# Redesigning a Nanobody Against a VapC Toxin Family PIN Domain Ribonuclease

The target is a VapC toxin family PIN domain ribonuclease, and the binder is a nanobody of 118 residues.

Target sequence: MRLFIDTTAFVALEDEDDKEHKAALDYREKIRQGKTPFRALYTSNYILDEVFTLLRLKLSHRATLAFEENIKRSKILRILRVTPEIENVAWNIFKKYSDKDFSFTDCTSFALMEQEAISTAFTFDKHFQQYGFQTVP

Starting nanobody: QVQLVESGGGLVQPGGSLRLSCVDSRSIDGVLVANWYRQAPGKERELVAALDPEGEANYADSVKGRFTISRDNAKNTVYLQMRDLKPEDTAVYYCNLWRGKGPGNDPWGQGTQVTVSS

Computed backbone of the complex, before any changes:
């Protein structure tokens, strides 16, 4: 089973002061212990760009470098590339849902998840459920 | 409007078997990912089985080898075959059918109760 990891989940895992920190750690442990059917983890270069920016601003330069090392060492996390084709699809989503508060980054995640048939996101952002995905924790 | 109905639950002894059914009023031909969740009293809803678009099944380790997810498009039904049931499998079971492509408002069904008691 495939799981997409969003910015809010990464930040919650790395920031001990995040209100979702405990929930994020507990769910990561459930995945590690095989208590879920999720076996393949995905994110994108756009998500990582947001995470690097937020960690640098909220925590420190050192914390951001440590996060990058962990991402690079992960054997089960695949980083999907937002291509110009995906950007075009994301832009069409962004234009279509003028009544939603989707960011462009959200729309790139939605486009990638649709392309890769990923039905579930590890996120604390309500926009994923609003777009029709399941969310965890 | 009737959307999604789970059935096939009941009271069973440890080691017993049940087959759960998930019937949707809409065609399931367009379903990309079929899921079974369960929720025990006082616990969070957890995903236990999934059938991906390539037709491959994935399971939580706690049910692997005992549960089998399948689908029959001609009968418009997704199944969860449960064997060697244990008391820890006691829960309300829910199915979820994901079709992709934009906002969906398919609510959870009422679920079907499975009770495993010695």
């Amino acid at each position: 089973m495939r799981l997409f990891i969003d910015t809010t989940a990464f930040v919650a895992l790395e920031d001990e002061d995040d209100k979702e920190h405990k929930a994020a750690l507990d769910y990561r442990e459930k995945i590690r212990q095989g208590k879920t059917p999720f076996r393949a983890l995905y994110t994108s270069n756009y998500i990582l760009d947001e995470v690097f920016t937020l960690l640098r601003l909220k925590l420190s330069h050192r914390a951001t470098l440590a996060f990058e090392e962990n991402i690079k060492r992960s054997k089960i996390l695949r980083i999907l590339r937002v291509t110009p084709e995906i950007e075009n699809v994301a832009w069409n989503i962004f234009k279509k849902y003028s009544d939603k508060d989707f960011s462009f980054t959200d729309c790139t995640s939605f486009a990638l998840m649709e392309q890769e048939a990923i039905s579930t996101a590890f996120t604390f952002d309500k926009h994923f459920q609003q777009y029709g995905f399941q969310t965890v924790p | 409007q009737v959307q999604l109905v789970e059935s096939g639950g009941g009271l069973v002894q440890p080691g017993g078997s049940l087959r759960l059914s998930c019937v949707d009023s809409r065609s399931i031909d367009g379903v990309l990912v079929a899921n079974w969740y369960r929720q025990a009293p006082g616990k969070e809803r957890e995903l236990v089985a999934a059938l991906d678009p390539e037709g491959e099944a994935n399971y939580a380790d706690s049910v692997k080898g005992r549960f089998t997810i399948s689908r029959d498009n001609a009968k418009n039904t997704v199944y969860l075959q449960m064997r060697d049931l244990k008391p820890e499998d006691t829960a309300v079971y829910y199915c979820n059918l994901w079709r992709g492509k934009g906002p969906g408002n398919d609510p959870w069904g009422q679920g079907t109760q499975v009770t495993v008691s010695s």

Every structure and every binding effect described here is computed; nothing has been measured.

## Asparagine 105 to leucine

The first mutant changes one residue in CDR3, asparagine 105 to leucine. In the starting design, which is the current lead, Asn105 has no lasting contact with the target. The substitution trades a polar side chain for a greasy one of similar size.

The predicted change in binding is essentially none, so the lead stays as it is. Leu105 finds no steady partner on the target either, which fits the flat result. Nearby, the backbone hydrogen bond from the binder's Gly102 to the target's Glu114 disappears from the model, with no visible penalty.

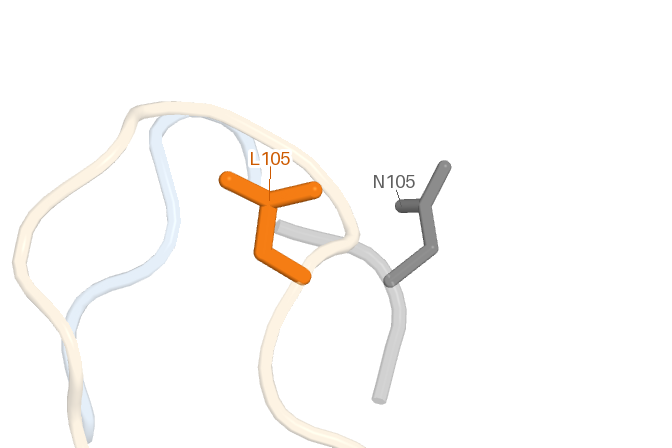
Asparagine 105 to leucine, with the old side chain in gray, the new one in orange and the old binder laid onto the new pose; no target residue is close enough to be drawn in blue. Dashes in these pictures mark polar contacts in a single prediction; the discussion ignores those that don't recur across predictions.

## Lysine 101 to arginine

Lys101 also sits in CDR3, where it only grazes the target's Glu114. The substitution is lysine 101 to arginine, which keeps the positive charge and changes the group that carries it.

Now, when it comes to lysine 101 to arginine, predicted binding to the target stays about where it was, and the lead is kept. Arg101 makes the same glancing contact with Glu114. Since charge and reach are much alike, the even result is unsurprising. Asn105 also comes to rest against the target's Gly132 in this model.

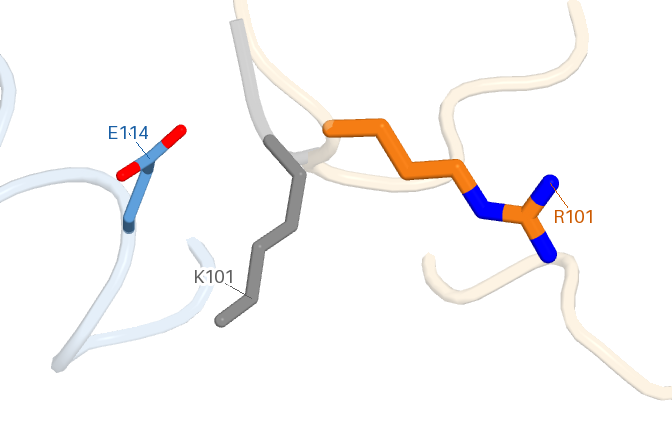
Lysine 101 to arginine, shown with the target's Glu114.

## Alanine 50 to methionine

Ala50 lies in CDR2 and sits against Met1, the first residue of the target. The mutant replaces alanine 50 with methionine, a much longer side chain that is still nonpolar.

For alanine 50 to methionine, predicted binding is far lower, and the lead is unchanged. The model no longer places the nanobody reliably, so there are no new contacts to interpret. Greasy character is preserved, so size is the likelier culprit: the longer chain may not fit where alanine did, at least in this version of the binder.

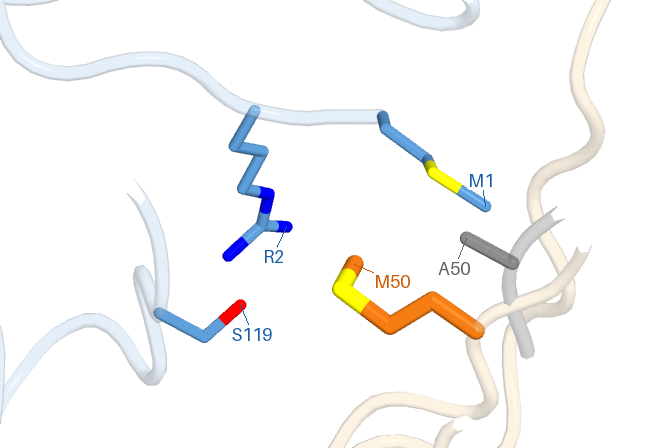
Alanine 50 to methionine, shown with the target's Met1, Arg2 and Ser119.

## Tyrosine 59 to arginine

Tyr59, near the end of CDR2, reaches the target through its backbone, which hydrogen-bonds to Arg39. The substitution is tyrosine 59 to arginine, exchanging an aromatic ring for a long, positively charged chain.

The verdict on tyrosine 59 to arginine is improved predicted binding, and this mutant becomes the current lead. Arg59 keeps the same backbone hydrogen bond to the target's Arg39. Elsewhere the model loses two contacts: the salt bridge from the binder's Glu54 to the target's Arg2, and the packing of Asn96 on Gln134. The listed contacts therefore don't account for the gain.

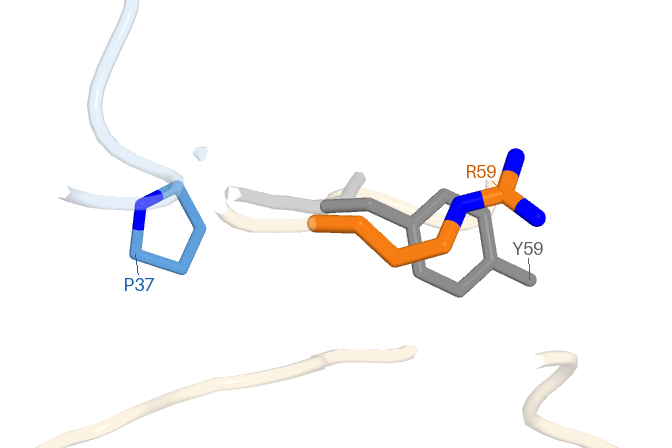
Tyrosine 59 to arginine, shown with the target's Pro37.

## Glycine 30 to aspartate

Gly30 is in CDR1 and has no steady contact with the target. The mutant makes it aspartate, adding a negatively charged side chain where there was none.

The glycine 30 to aspartate variant shows better predicted binding and is carried forward, joining Arg59 in the lead. Yet Asp30 has no steady contact with the target either. The interface offers no explanation, and it is safer to leave the cause open than to invent a partner for the new charge.

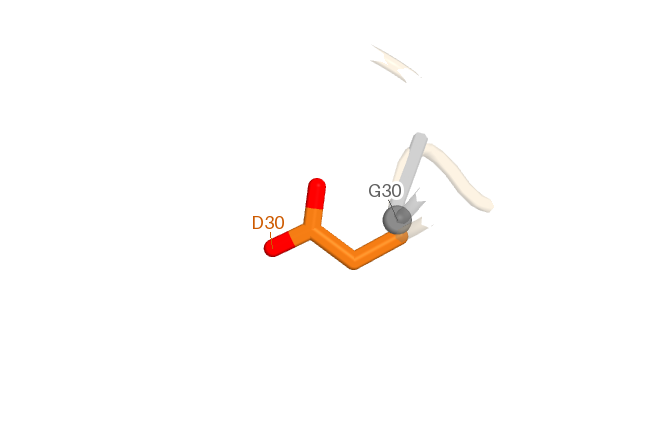
Glycine 30 to aspartate; no target residue is close enough to be drawn.

## Alanine 50 to methionine with asparagine 58 to glycine

This mutant makes two substitutions in CDR2. Alanine 50 to methionine returns, now alongside asparagine 58 to glycine. In the lead, Ala50 sits against the target's Met1, while the side chain of Asn58 packs there too and hydrogen-bonds to the Met1 backbone.

The predicted binding change for the pair is close to none, and the lead remains. Met50 now has a modelled place, covering Met1, Pro37 and Phe38 of the target, whereas Gly58 only brushes Met1 and Pro37. The binder's Leu47 gives up its contact with Met1, and Asn96 regains Gln134. Removing the side chain at 58 may leave room for methionine, although the lead has also changed since methionine was tried alone.

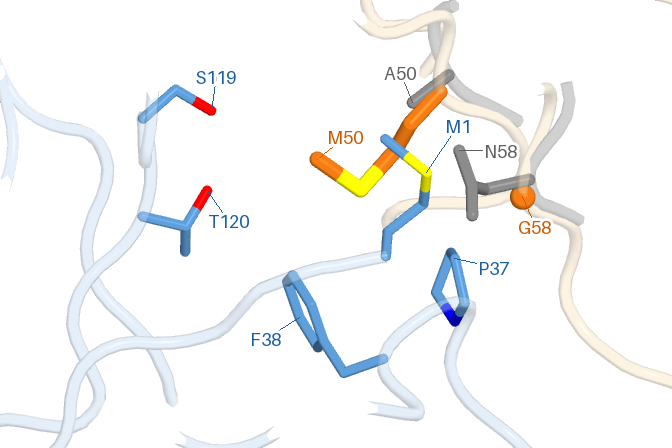
Alanine 50 to methionine and asparagine 58 to glycine, shown with the target's Met1, Pro37, Phe38, Ser119 and Thr120.

## Glycine 100 to tyrosine

Gly100 is in CDR3, just close enough to touch the target's Glu114 lightly. The substitution is glycine 100 to tyrosine, which puts a large aromatic ring where there was no side chain.

When it comes to glycine 100 to tyrosine, predicted binding gets much worse, and the mutant is set aside. The model loses any dependable placement for the binder, so Tyr100 cannot be assigned a contact. The likeliest reason is bulk: this part of the loop may have no space for a ring.

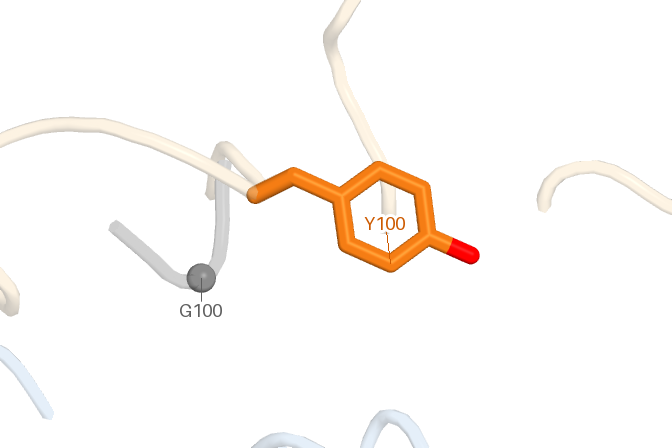
Glycine 100 to tyrosine, with the variant laid onto the earlier design's pose; no target residue is close enough to be drawn.

## Asparagine 58 to glycine

Here asparagine 58 to glycine is made by itself. Asn58 still packs on the target's Met1 and hydrogen-bonds to its backbone, so the substitution removes a side chain that is plainly in use.

For asparagine 58 to glycine, predicted binding is roughly steady, and the lead stays in place. Gly58 keeps only light contact with Met1 and Pro37, and Leu47 again lets go of Met1. The hydrogen bond seems to be worth little overall in this model. A visible contact is not always a valuable one.

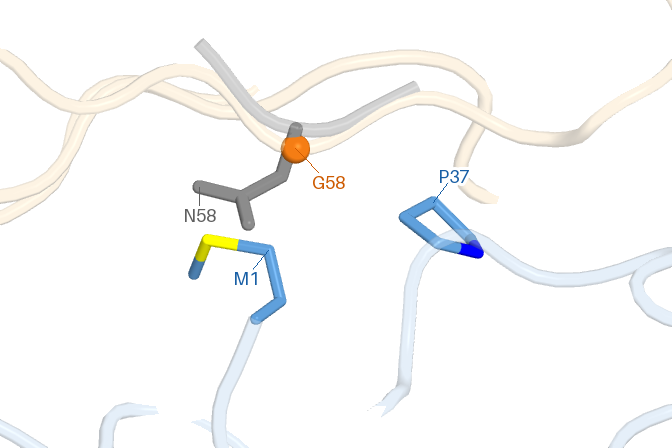
Asparagine 58 to glycine, shown with the target's Met1 and Pro37.

## Leucine 32 to lysine

Leu32 belongs to CDR1 and has no steady contact with the target. The mutant changes leucine 32 to lysine, replacing a greasy side chain with a longer, positively charged one.

The verdict on leucine 32 to lysine is improved predicted binding, and the lead now carries Lys32, Asp30 and Arg59. Lys32 comes within light touch of the target's Glu114. Opposite charges attract, which may contribute, though so slight a contact is thin evidence.

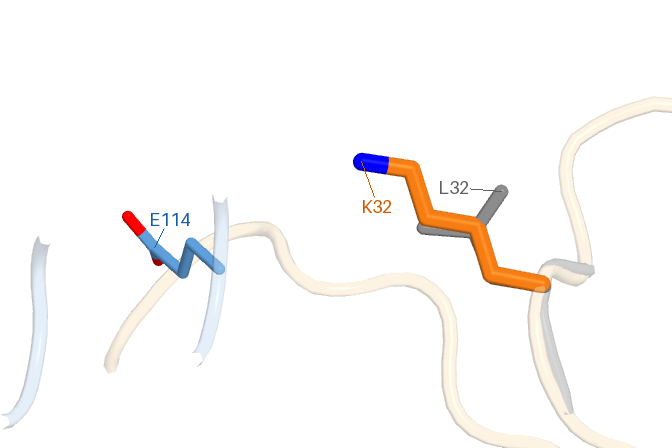
Leucine 32 to lysine, shown with the target's Glu114.

## Glycine 102 to aspartate

Gly102, in CDR3, hydrogen-bonds through its backbone to the target's Glu114. The substitution is glycine 102 to aspartate, which adds a short side chain with a negative charge.

The glycine 102 to aspartate variant shows much poorer predicted binding, so the lead does not change. No reliable pose survives from which to read contacts. Asp102 would bring both added bulk and a negative charge close to the negative Glu114, and either could plausibly hurt.

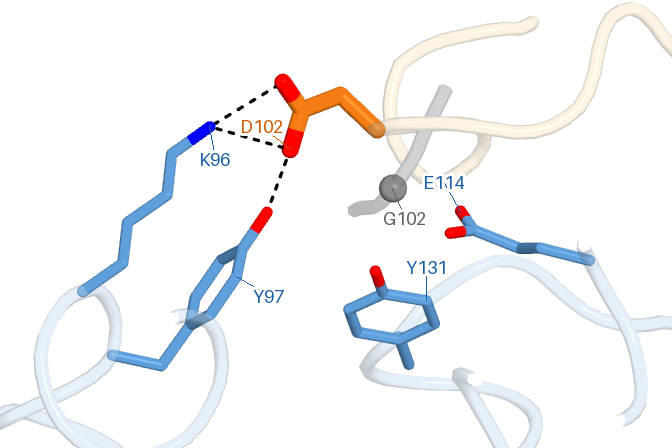
Glycine 102 to aspartate, shown with the target's Lys96, Tyr97, Glu114 and Tyr131.

## Asparagine 96 to aspartate with glycine 104 to glutamine

Two CDR3 positions change together: asparagine 96 to aspartate and glycine 104 to glutamine. In the lead, Asn96 lightly touches the target's Gln134, and Gly104 has no steady contact.

The predicted change in binding is a decrease, and the lead is retained. Asp96 actually packs more firmly on Gln134, and Gln104 skims Gln130, Tyr131 and Gly132. The contacts do not explain the loss, and nothing here shows which substitution is responsible.

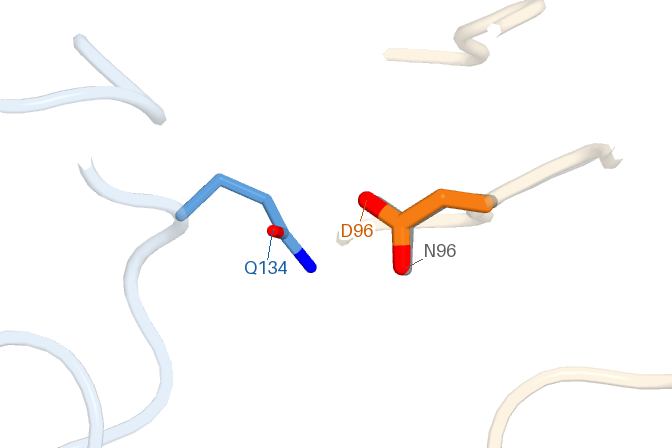
Asparagine 96 to aspartate, shown with the target's Gln134.

## Proline 53 to lysine with proline 103 to glycine

This mutant replaces two prolines, proline 53 with lysine in CDR2 and proline 103 with glycine in CDR3. Pro53 rests on the target's Ala117, while Pro103 packs against Tyr97 and Tyr131.

With both prolines replaced, predicted binding to the target gets worse, and the lead holds. Lys53 has no steady contact. Gly103 forms backbone hydrogen bonds with Tyr97 and Tyr131, and Gly104 adds another with Tyr131, while Gly102 loses its bond to Glu114. The new hydrogen bonds evidently don't compensate in the model; lost nonpolar surface is a plausible reason, but the two substitutions can't be separated.

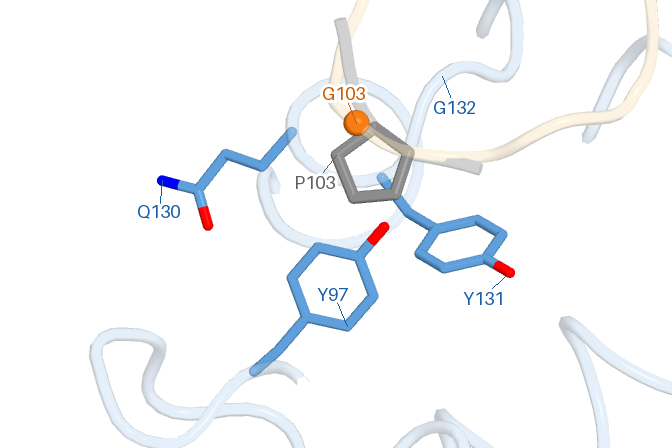
Proline 103 to glycine, shown with the target's Tyr97, Gln130, Tyr131 and Gly132.

## Glycine 102 to proline with glycine 104 to proline

Two CDR3 glycines become prolines: glycine 102 to proline and glycine 104 to proline. Gly102 has its backbone hydrogen bond to the target's Glu114; Gly104 has no steady contact.

For this pair, predicted binding is far lower, and the lead is untouched. Again the model yields no trustworthy pose. Proline is bulkier and stiffer than glycine, so the loop may be unable to take the shape it needs, though the blame cannot be divided between the two positions. Since proline is uncharged, repulsion from Glu114 cannot explain this failure.

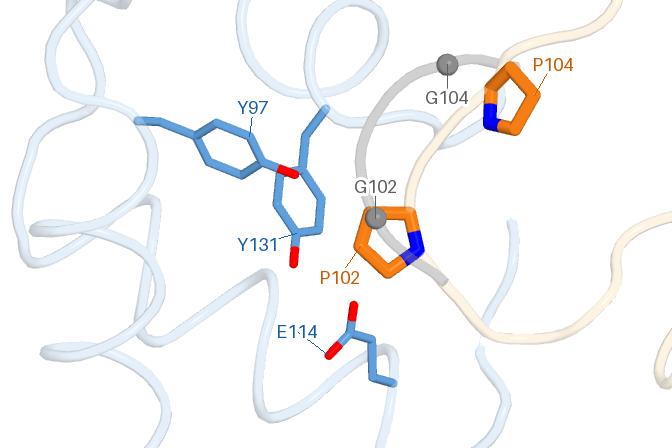
Glycine 102 to proline and glycine 104 to proline, shown with the target's Tyr97, Glu114 and Tyr131.

## Asparagine 58 to glycine with asparagine 105 to leucine

Two substitutions already seen singly now come together: asparagine 58 to glycine in CDR2 and asparagine 105 to leucine in CDR3. In the lead, Asn58 packs on the target's Met1 and hydrogen-bonds to its backbone. Asn105 now does likewise with Gly132.

The verdict on the pair is improved predicted binding, and both substitutions enter the lead. Leu105 packs on the target's Gln129, Gly132 and Phe133, and Gly104 gains a backbone hydrogen bond with Gln130. Gly58 touches Met1 and Pro37 only lightly, Leu47 loses Met1, and Gly102 loses its bond to Glu114. Greasy contact with Phe133 may help, but each change alone was about neutral in an earlier lead, so neither can claim the gain.

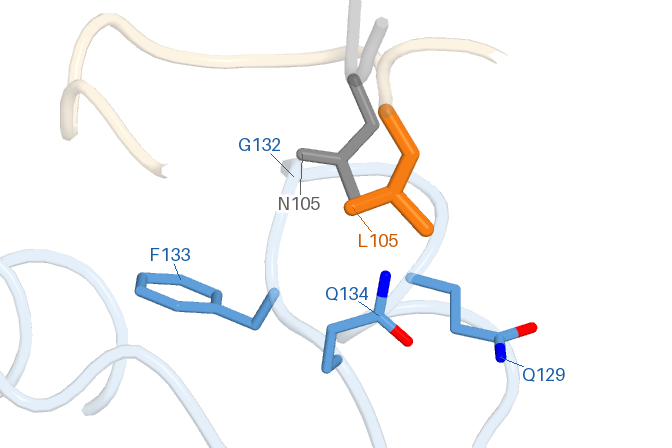
Asparagine 105 to leucine, shown with the target's Gln129, Gly132, Phe133 and Gln134.

## Glycine 58 to tyrosine with leucine 105 to glutamate

The same two positions change again: glycine 58 to tyrosine and leucine 105 to glutamate. Gly58 grazes the target's Met1 and Pro37, while Leu105 covers Gln129, Gly132 and Phe133.

The variant with both substitutions shows much poorer predicted binding, and the lead stands. The binder shifts in its pose. Tyr58 packs on Thr36 and Pro37, but Glu105 has no steady contact, and Arg59 loses its backbone bond to Arg39. Placing a charge where leucine met Phe133 is a likely problem, although the large ring at 58 may share the blame.

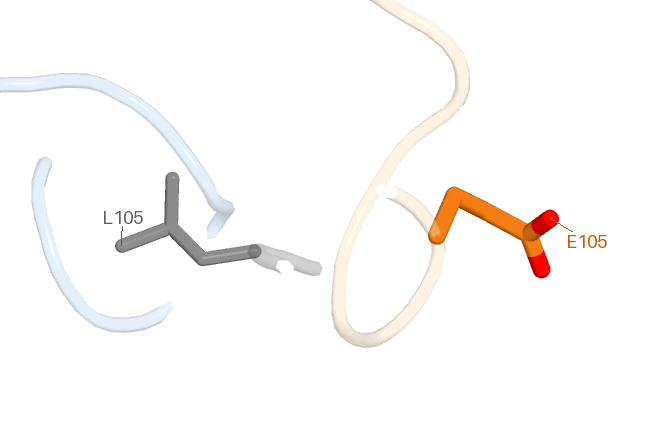
Leucine 105 to glutamate, with the old binder laid onto the new pose; no target residue is close enough to be drawn.

## The final design

The best design overall is the lead carrying Asp30, Lys32, Gly58, Arg59 and Leu105. Its predicted binding is far better than that of the starting nanobody, and its modelled interface is confident.

Final nanobody: QVQLVESGGGLVQPGGSLRLSCVDSRSIDDVKVANWYRQAPGKERELVAALDPEGEAGRADSVKGRFTISRDNAKNTVYLQMRDLKPEDTAVYYCNLWRGKGPGLDPWGQGTQVTVSS

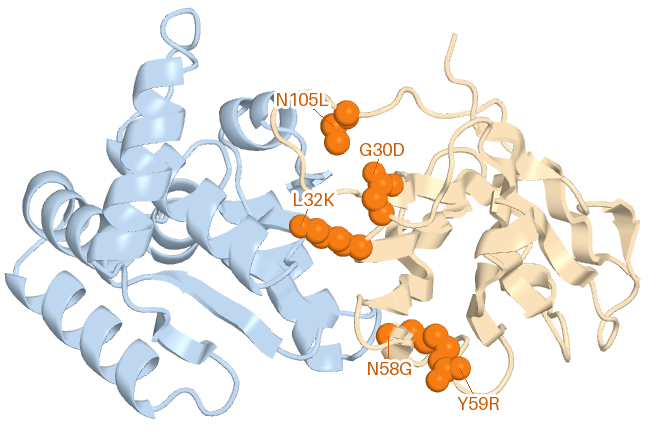
The whole final complex, with the target in pale blue, the binder in pale orange and the side chains that differ from the start as orange spheres.

## What this target wants from a binder

The predictions favor a mostly nonpolar interface. At one end, the binder's Leu47 and Ala50 cover the target's Met1, Pro37 and Phe38. At the other, Trp98, Pro103 and Leu105 meet Ala117, Tyr97, Tyr131 and Phe133. Asp61 adds a salt bridge to Arg39. Leu47, Asp61 and Trp98 were never varied, so their importance is inferred from contacts alone.

Position 50 suits a small nonpolar residue; methionine was tolerated only alongside Gly58, and brought no gain. Position 58 can lose its side chain at little predicted cost. Leucine at 105 looks useful in the final setting, but was neutral in the starting one. Arginine at 59, aspartate at 30 and lysine at 32 are each favored on their own, though only Lys32 offers even a tentative explanation, its closeness to Glu114. At 101, lysine and arginine serve equally well.

The clearest thing to avoid is bulk at the CDR3 glycines. Tyrosine at 100 and aspartate at 102 each cost a great deal, and proline at 102 and 104 together did too. The backbone bond from Gly102 to Glu114 seems dispensable, since the final design lacks it; the glycine itself does not. Keeping the prolines at 53 and 103 is also favored, as is avoiding a negative charge at 105, but those warnings come from paired substitutions and deserve single tests.